A minibinder against a Thermoleophilia glutathione peroxidase

Target, glutathione peroxidase from Thermoleophilia: MRSRLCAGAVVLLGLAGCGSSEDTTTERSSSPTVVATPAAGTAPERSAPAAKGSSVLTGTAERLTGGRDDLADYRGDVVLVVNTASQCGFTGQFADLQELYAARKDRGFTILGFPSDSFDQELDDAQAIREVCEKNFGVEFPMFAKTAVTGDDAAPLFKRLAAATGEQPSWNFNKYLLDREGRVVGRFDSGDIPTQDIDRLLDTKS

Starting binder, 80 residues: NIDPEELLRVAREAVERARGGSFEEIFEEVMRAVKEFLARNGITDLSDEEMDRLMFEYGVIIKWYKDEEGRIRAVVVRRQ

Modelled complex:
């Protein structure tokens, strides 16, 4: 019963969550960031957000349409990983994501979409999820089976993404940008599509 | 403390005012209208993500789709 509600007693919690969007001179956690990418540029980027780790594209994931992909098969592309939902105010962003994908796929770009109910806005039925993304928005980039993206139950990919950046998804339509080797180079909030960062990575020969 | 029926009406009217716009144009109009409504009810300083979450908690859902001509459409419904 206690709901806690709301009572959001800790008004400061909003500040803890602010790390994502308002950056006014303060902590940098609000910016979508590739941290410390060595502008000095020489060493290969072996780690994300800059310094450690290897490709996060390991293991397998089940497709929304059935079947499993080996995630390592996406190495070679610049990859945007997006956790999605069908009943979110941001769901119309599928249109922009599809346009981005269609315009750049021939340069070695893909989007991996992961429907998730972690924020309580996804449908239960895979066919219904397919209708939203395929029929309503004509999505042609890979979509996967519904998966958890936060907390202890998060799928292994999302645990690796959170470990690489220090941040799990904060809402639906958060994004992680991977270089052609599958290393994380940035994390972005729901309203942010990192077209310029994508184009920079695409301009770098793999 | 928020009346879900008023929130629903505010969101529906915003979608109608922005009809024909892009996703961003429709979404921004909804967020603007909901922010004004929440402020009149004493709730301020919410991000777009927080407002979207609050709309969902009150059973107000925006459903998005593209029509056959490729135009973005939205309809606001009650959850349940």
């Amino acid at each position: 019963m206690r709901s806690r509600l709301c009572a959001g007693a800790v008004v400061l919690l909003g500040l803890a969550g602010c790390g994502s969007s308002e950056d006014t001179t303060t902590e940098r956690s609000s910016s979508p960031t590739v941290v410390a990418t060595p502008a000095a540029g020489t060493a290969p980027e072996r780690s994300a957000p800059a310094a450690k780790g290897s490709s996060v594209l390991t293991g397998t994931a089940e497709r929304l349409t059935g079947g499993r992909d080996d995630l390592a098969d996406y190495r070679g592309d610049v990859v945007l990983v997006v956790n999605t939902a069908s009943q979110c105010g941001f769901t119309g962003q599928f249109a922009d994501l599809q346009e981005l994908y269609a315009a750049r796929k021939d340069r070695g770009f893909t989007i991996l979409g992961f429907p998730s109910d972690s924020f309580d806005q996804e449908l239960d039925d895979a066919q219904a999820i397919r209708e939203v993304c395929e029929k309503n928005f004509g999505v042609e980039f890979p979509m996967f089976a519904k998966t958890a993206v936060t907390g202890d139950d998060a799928a292994p990919l999302f645990k690796r993404l959170a470990a690489a950046t220090g941040e799990q998804p904060s809402w639906n339509f958060n994004k992680y940008l991977l270089d052609r080797e599958g290393r994380v180079v940035g994390r972005f909030d729901s309203g942010d599509i990192p077209t310029q960062d994508i184009d920079r990575l695409l301009d770098t020969k793999s | 403390n928020i009346d879900p029926e008023e929130l629903l009406r505010v969101a529906r009217e915003a979608v109608e005012r922005a009809r024909g716009g892009s996703f961003e144009e429709i979404f921004e109009e909804v967020m603007r209208a909901v922010k004004e409504f929440l402020a009149r009810n004493g709730i301020t300083d919410l991000s777009d993500e927080e407002m979207d979450r609050l709309m969902f908690e009150y059973g107000v859902i925006i459903k998005w789709y593209k029509d056959e001509e490729g135009r973005i459409r939205a309809v606001v419904v009650r959850r349940q």

The target site comprises a stretch from Gln87 to Asp96, which includes Gly89 and the aromatic Phe90, together with Phe119 to Gln121, Asn136 and Phe137, and a patch formed by Ser170, Trp171, Asn174, Asp189 and Ser190. The binder meets it with helix 2, helix 3 and strands 1 and 2. All structures and outcomes here are computed predictions, and none comes from an experiment.

Each variant is built on, and compared with, the best design so far, called the parent sequence. Mutations are always in the binder. Residues numbered above 80 belong to the target, and lower numbers to the binder unless stated otherwise.

1. Phe56Leu comes out ahead in the prediction. In helix 3, leucine lies against the target's Asp120 and Gln121 just as phenylalanine does, with a shift in pose. A smaller side chain may fit this polar loop more easily, though the contacts show no clear cause. Leu56 enters the parent sequence.

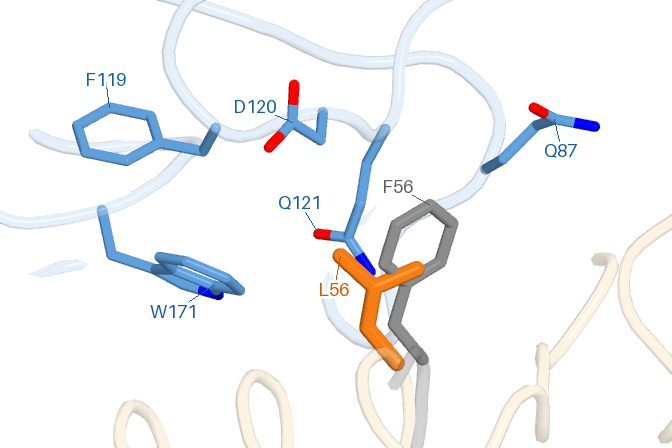
Phe56Leu near Asp120 and Gln121, with the old side chain gray, the new one orange and target residues blue. Each close-up shows one of several predicted models, with close polar atoms joined by dashes; a bond that most other predictions lack is treated as absent in the text.

2. Phe23Met + Arg53Phe falls far behind, and no reliable pose is predicted. In the parent sequence, Phe23 of helix 2 rests on the target's Phe90, Gly92 and Gln93, while Arg53 of helix 3 lies along Trp171 and hydrogen-bonds to the Ser170 backbone. Methionine lacks the flat ring and phenylalanine cannot donate that bond, so either could be responsible.

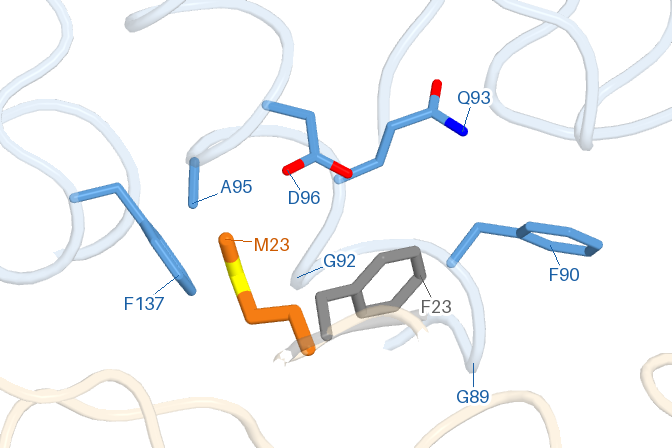
Phe23Met, overlaid on the parent pose, with target Phe90, Gly92 and Gln93.

3. Asp52Ser + Arg53Asn also comes out far behind, with its placement uncertain. Asp52, in helix 3, normally hydrogen-bonds to Trp171 and the Gly89 backbone and touches Phe90. Both replacements are polar but shorter, and may fail to reach the target partners of the original pair.

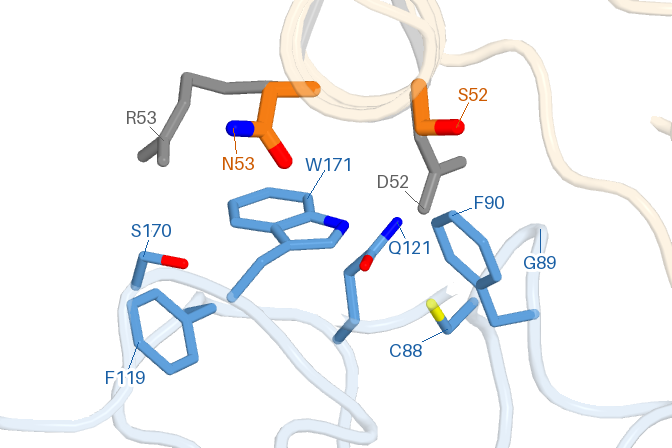
Asp52Ser + Arg53Asn, overlaid on the parent pose, with target Gly89, Phe90, Ser170 and Trp171.

4. The prediction puts Asp52Leu + Ile62Tyr far behind and offers no dependable pose. Leucine cannot make the hydrogen bonds of aspartate, and tyrosine adds bulk where Ile62, in strand 1, meets the target's Gly89. Their effects cannot be separated.

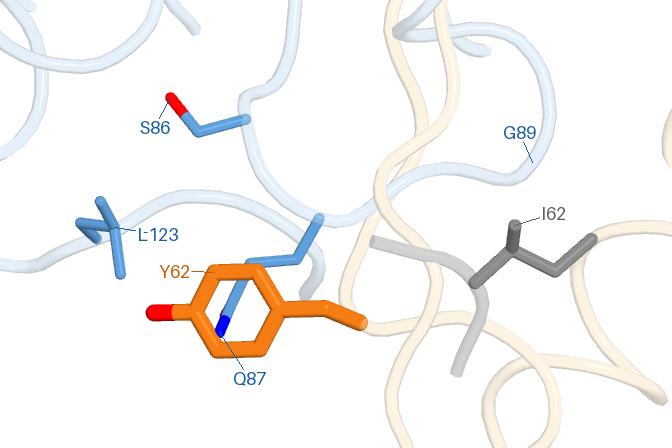
Ile62Tyr, overlaid on the parent pose, with target Gln87 and Gly89.

5. Phe23Leu alone leaves the design far behind. Leucine keeps the contact with the target's Gly92 but loses Phe90 and Gln93, and the binder shifts, bringing its Lys66 against Asn136. Hydrophobicity is apparently insufficient here: the broad aromatic ring seems necessary to span this surface.

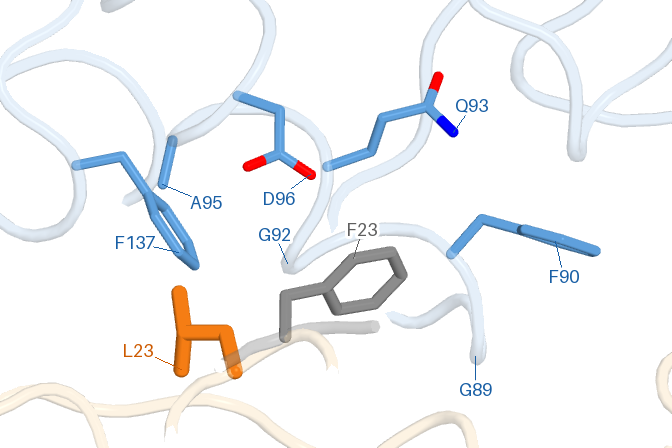
Phe23Leu with target Phe90, Gly92 and Gln93.

6. Phe23Val + Lys66Phe comes out far behind, without a trustworthy pose. Valine is smaller still than leucine, which fits a need for the ring at position 23. Lys66, in strand 1, only grazes the target's Ala95, Asn136 and Phe137 in the parent sequence, and the effect of replacing it is unresolved.

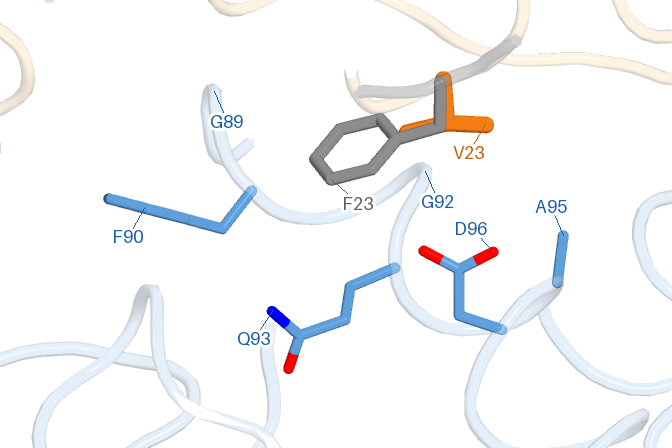
Phe23Val, overlaid on the parent pose, with target Phe90, Gly92 and Gln93.

7. Asp52Leu + Lys66His ends up behind, in a different pose. Leu52 still touches the target's Phe90 and Trp171, but the hydrogen bonds to Gly89 and Trp171 are gone. His66 hydrogen-bonds to Asn136 and lies against Phe137. One reading is that these gains cannot replace the polar anchoring by Asp52.

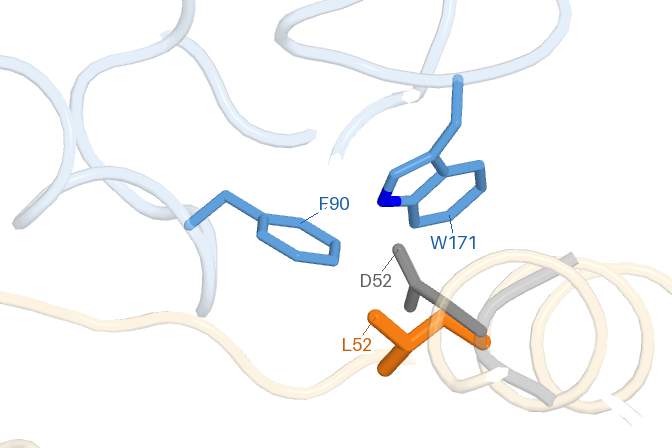
Asp52Leu with target Phe90 and Trp171, the parent binder overlaid on the new pose.

8. With Phe23Asn + Asp48Ile, the design drops far behind. Asn23 hydrogen-bonds to the target's Asp96 and Gly92 backbone but gives up Phe90 and Gln93. Ile48, in helix 3, settles against Phe90, which aspartate scarcely reaches, and Lys66 meets Asn136 as the pose shifts. The added contacts seem not to offset the missing ring, although neither mutation is tested alone.

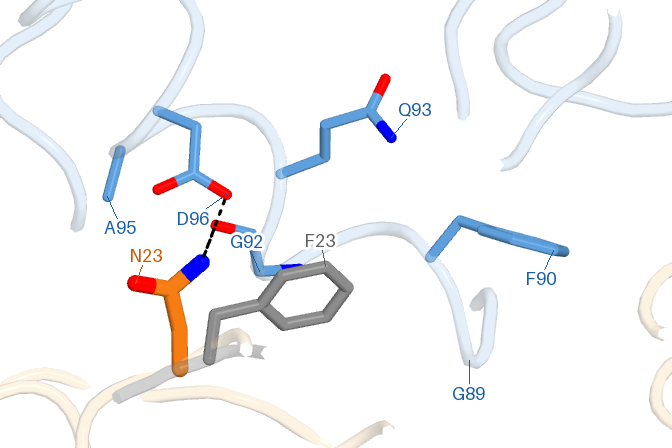
Phe23Asn with target Phe90, Gly92, Gln93 and Asp96.

9. Glu49Ser + Tyr65Phe comes out behind, with a shifted pose. Glu49, in helix 3, hydrogen-bonds to the target's Ser170, Asn174 and Ser190 and lies against Phe90 and Trp171. Serine retains only a bond to Ser190 and contact with Trp171. Since Phe65 in strand 1 touches Asn136 as tyrosine does, the reduced network at position 49 is the likelier cause.

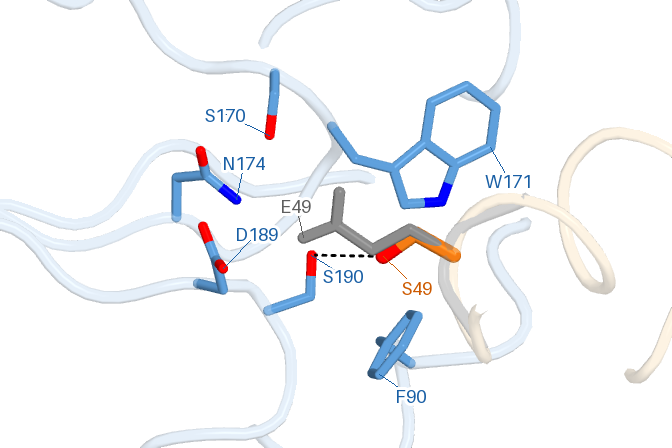
Glu49Ser with target Ser170, Trp171, Asn174 and Ser190.

10. Ile61Tyr + Trp64Ser lands far behind and has no well-defined pose. Both positions are in strand 1, where Ile61 contacts the target's Gln87 and Trp64 covers Thr91, Gly92 and Phe137 while hydrogen-bonding to the Gly89 backbone. Serine would leave most of that surface uncovered, though the larger Tyr61 may also contribute.

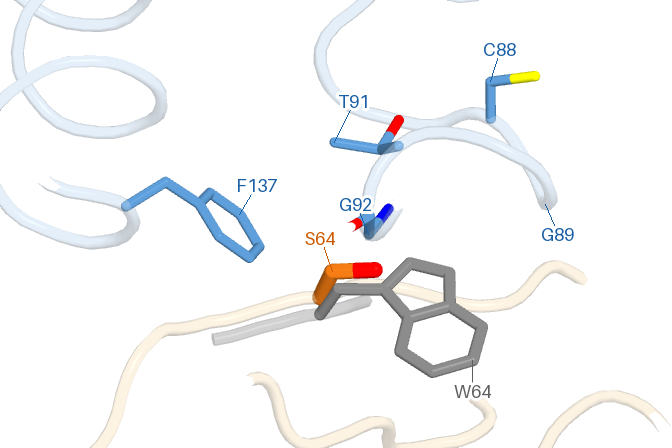
Trp64Ser, overlaid on the parent pose, with target Gly89, Thr91, Gly92 and Phe137.

11. Phe27Tyr + Tyr65Val is far behind in the prediction. Tyr27, in helix 2, keeps the contacts with the target's Gly89 and Phe90, whereas Val65 hardly reaches Asn136. The pose shifts and Ile62 leaves Gly89. A poorly accommodated hydroxyl at 27 or the missing ring at 65 could account for this.

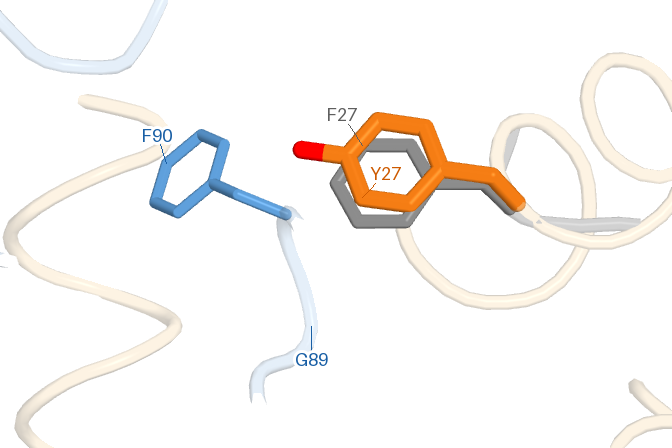
Phe27Tyr with target Gly89 and Phe90, the parent binder overlaid on the new pose.

12. Glu49Leu + Leu56Glu comes out far behind, and the binder cannot be placed with confidence. Leucine at 49 has no polar group for the target's Ser170, Asn174 and Ser190. Glutamate at 56 would also bring a negative charge near Asp120.

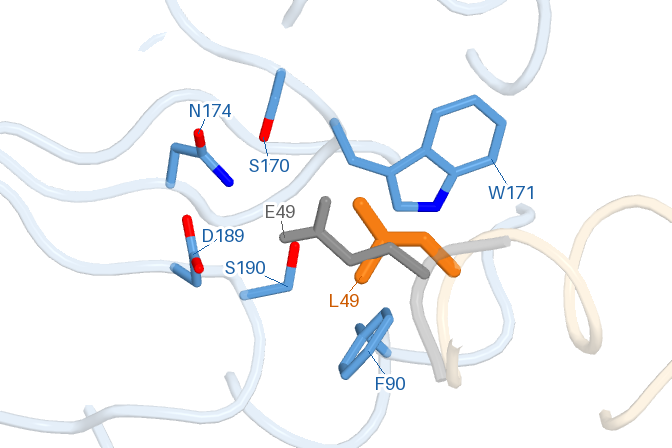
Glu49Leu with target Ser170, Trp171, Asn174 and Ser190.

13. Glu49Leu + Leu56Met likewise falls far behind, again without a reliable pose. Methionine is a mild, uncharged replacement beside the target's Asp120 and Gln121, so suspicion rests mainly on the shared Glu49Leu and the hydrogen bonds it cannot form.

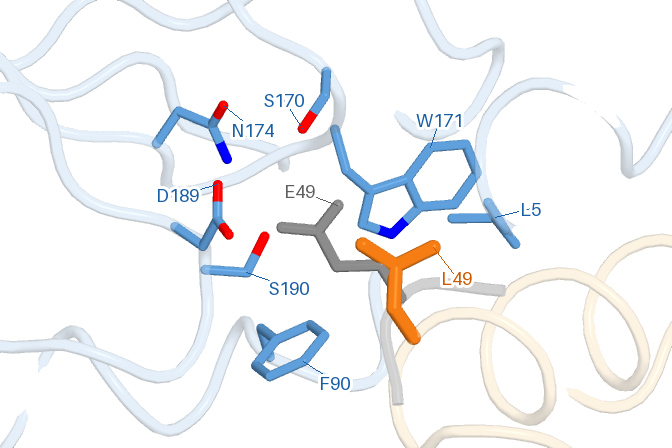
Glu49Leu with target Phe90, Ser170, Trp171 and Ser190.

14. Asp48Pro + Lys63Leu comes out ahead, with a shift in pose. Pro48 only brushes the target's Phe90, as aspartate does. In strand 1, Leu63 trades a marginal contact with Gln87 for one with the target's Leu12. That hydrophobic contact may help, or proline may steady the start of helix 3, but neither is isolated. Both mutations join the parent sequence.

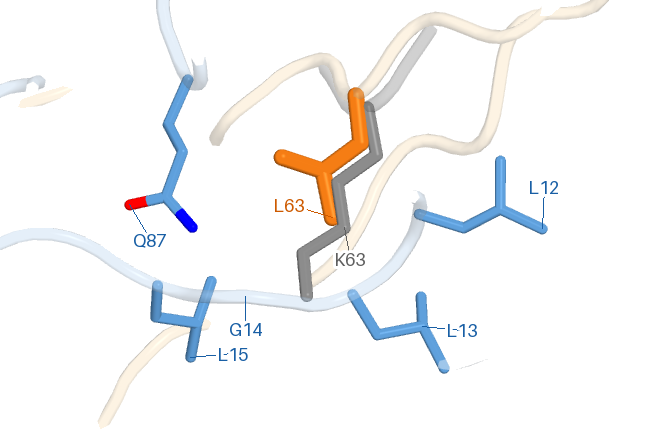
Lys63Leu with target Leu12 and Gln87, the parent binder overlaid on the new pose.

15. Trp64Gln puts the design far behind. Glutamine makes only glancing contact with the target's Gly89, Gly92 and Phe137, and loses Thr91 and the bond to the Gly89 backbone. As the binder shifts, Phe23 moves from Phe90 and Gln93 to Phe137, Glu49 presses on Asp189, and Asp52 loses its own bond to Gly89. The large indole thus appears to hold the surrounding interface in position.

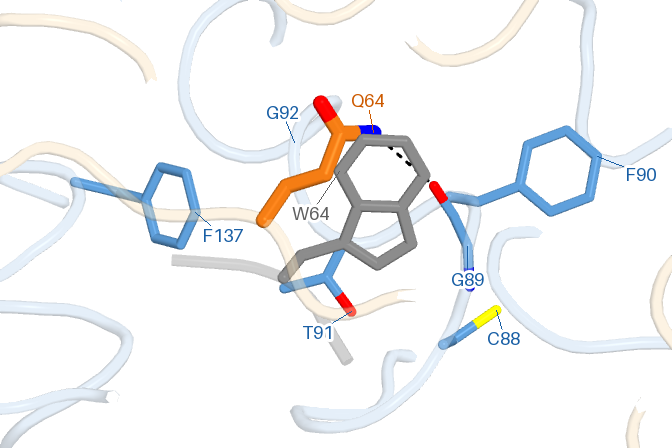
Trp64Gln with target Gly89, Thr91, Gly92 and Phe137.

16. Leu38Phe + Glu50Asp comes out ahead. Neither position, in helix 2 and helix 3 respectively, contacts the target steadily before or after. Elsewhere, Pro48 now rests on Phe90 and the binder's loop residue Arg79 forms a salt bridge with Asp120, while Leu63 leaves the target's Leu12. The benefit is presumably indirect and cannot be assigned to either mutation. Both are carried forward.

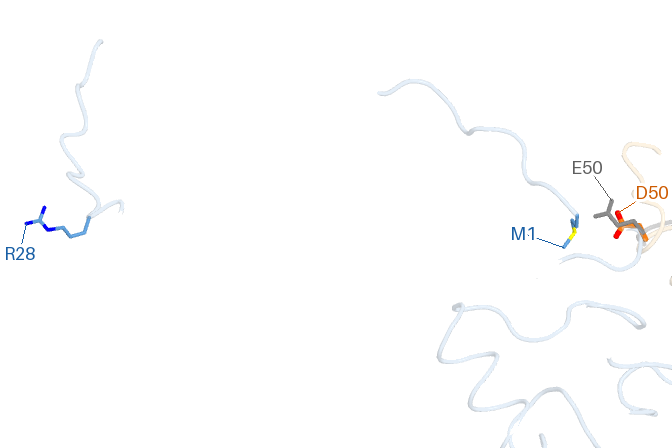
Glu50Asp with target Met1 and Arg28.

17. Glu49His alone comes out far behind. Histidine still lies against the target's Phe90 and Trp171, but the hydrogen bonds to Ser170, Asn174 and Ser190 vanish. The pose shifts, and Lys66 loses a backbone bond to Asn136. As the serine and leucine variants also suggest, the reach and carboxylate of glutamate seem to matter more than its unfavorable proximity to Asp189.

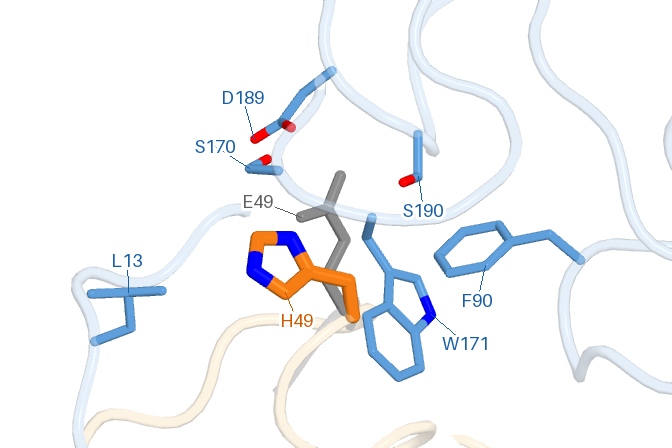
Glu49His with target Phe90, Ser170, Trp171 and Ser190, the parent binder overlaid on the new pose.

18. Lys66Pro finishes behind the parent sequence. Proline touches the target's Asn136 but loses the backbone hydrogen bond to it and the contact with Phe137. In the shifted pose, Asp52 gains contact with Phe90 and Ile72 of strand 2 with Phe137. Proline has no backbone NH and suits strands poorly, which plausibly explains the setback.

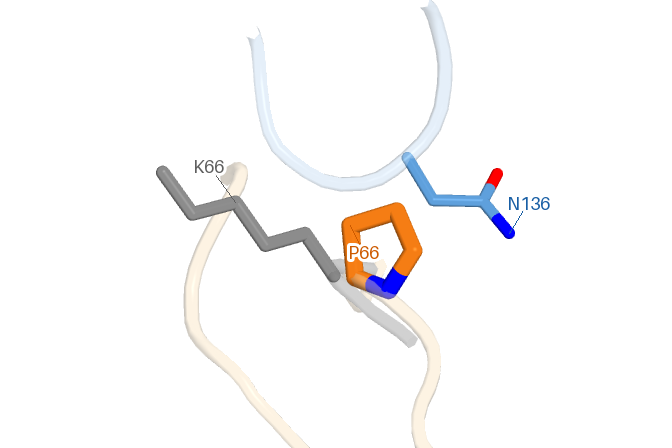
Lys66Pro with target Asn136, the parent binder overlaid on the new pose.

The best design overall is variant 16, carrying Leu38Phe + Asp48Pro + Glu50Asp + Phe56Leu + Lys63Leu. It comes out far ahead of the starting binder, with a confidently predicted interface.

Final sequence: NIDPEELLRVAREAVERARGGSFEEIFEEVMRAVKEFFARNGITDLSPEDMDRLMLEYGVIILWYKDEEGRIRAVVVRRQ

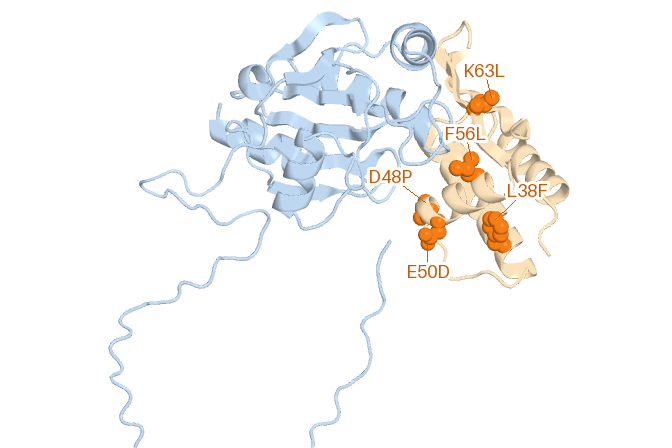
The final complex, with the target pale blue, the binder pale orange and side chains that differ from the start as orange spheres.

The predictions favor large aromatic side chains over the target's Gly89 to Gln93 stretch: Phe23 across Phe90, Gly92 and Gln93, and Trp64 between Gly89 and Phe137. Around Trp171 they favor polar residues that both contact its ring and form hydrogen bonds, above all Glu49, which reaches Ser170, Asn174 and Ser190. Single mutations support these three positions. Asp52 and Arg53 by Trp171, and Phe27 on Gly89 and Phe90, also appear worth keeping, though they are changed only in combinations.

At the edges, the favored design has Pro48 on Phe90, Leu56 on Gln121, Ile62 on Gly89, Leu63 on Gln87 and Arg79 paired with Asp120, while the Lys66 backbone bonds to Asn136. The predictions argue against smaller or polar replacements at 23 and 64, loss of the carboxylates at 49 and 52, and proline at 66. Every gain comes from changes at the periphery or away from the contact surface, with the aromatic and hydrogen-bonding core left intact.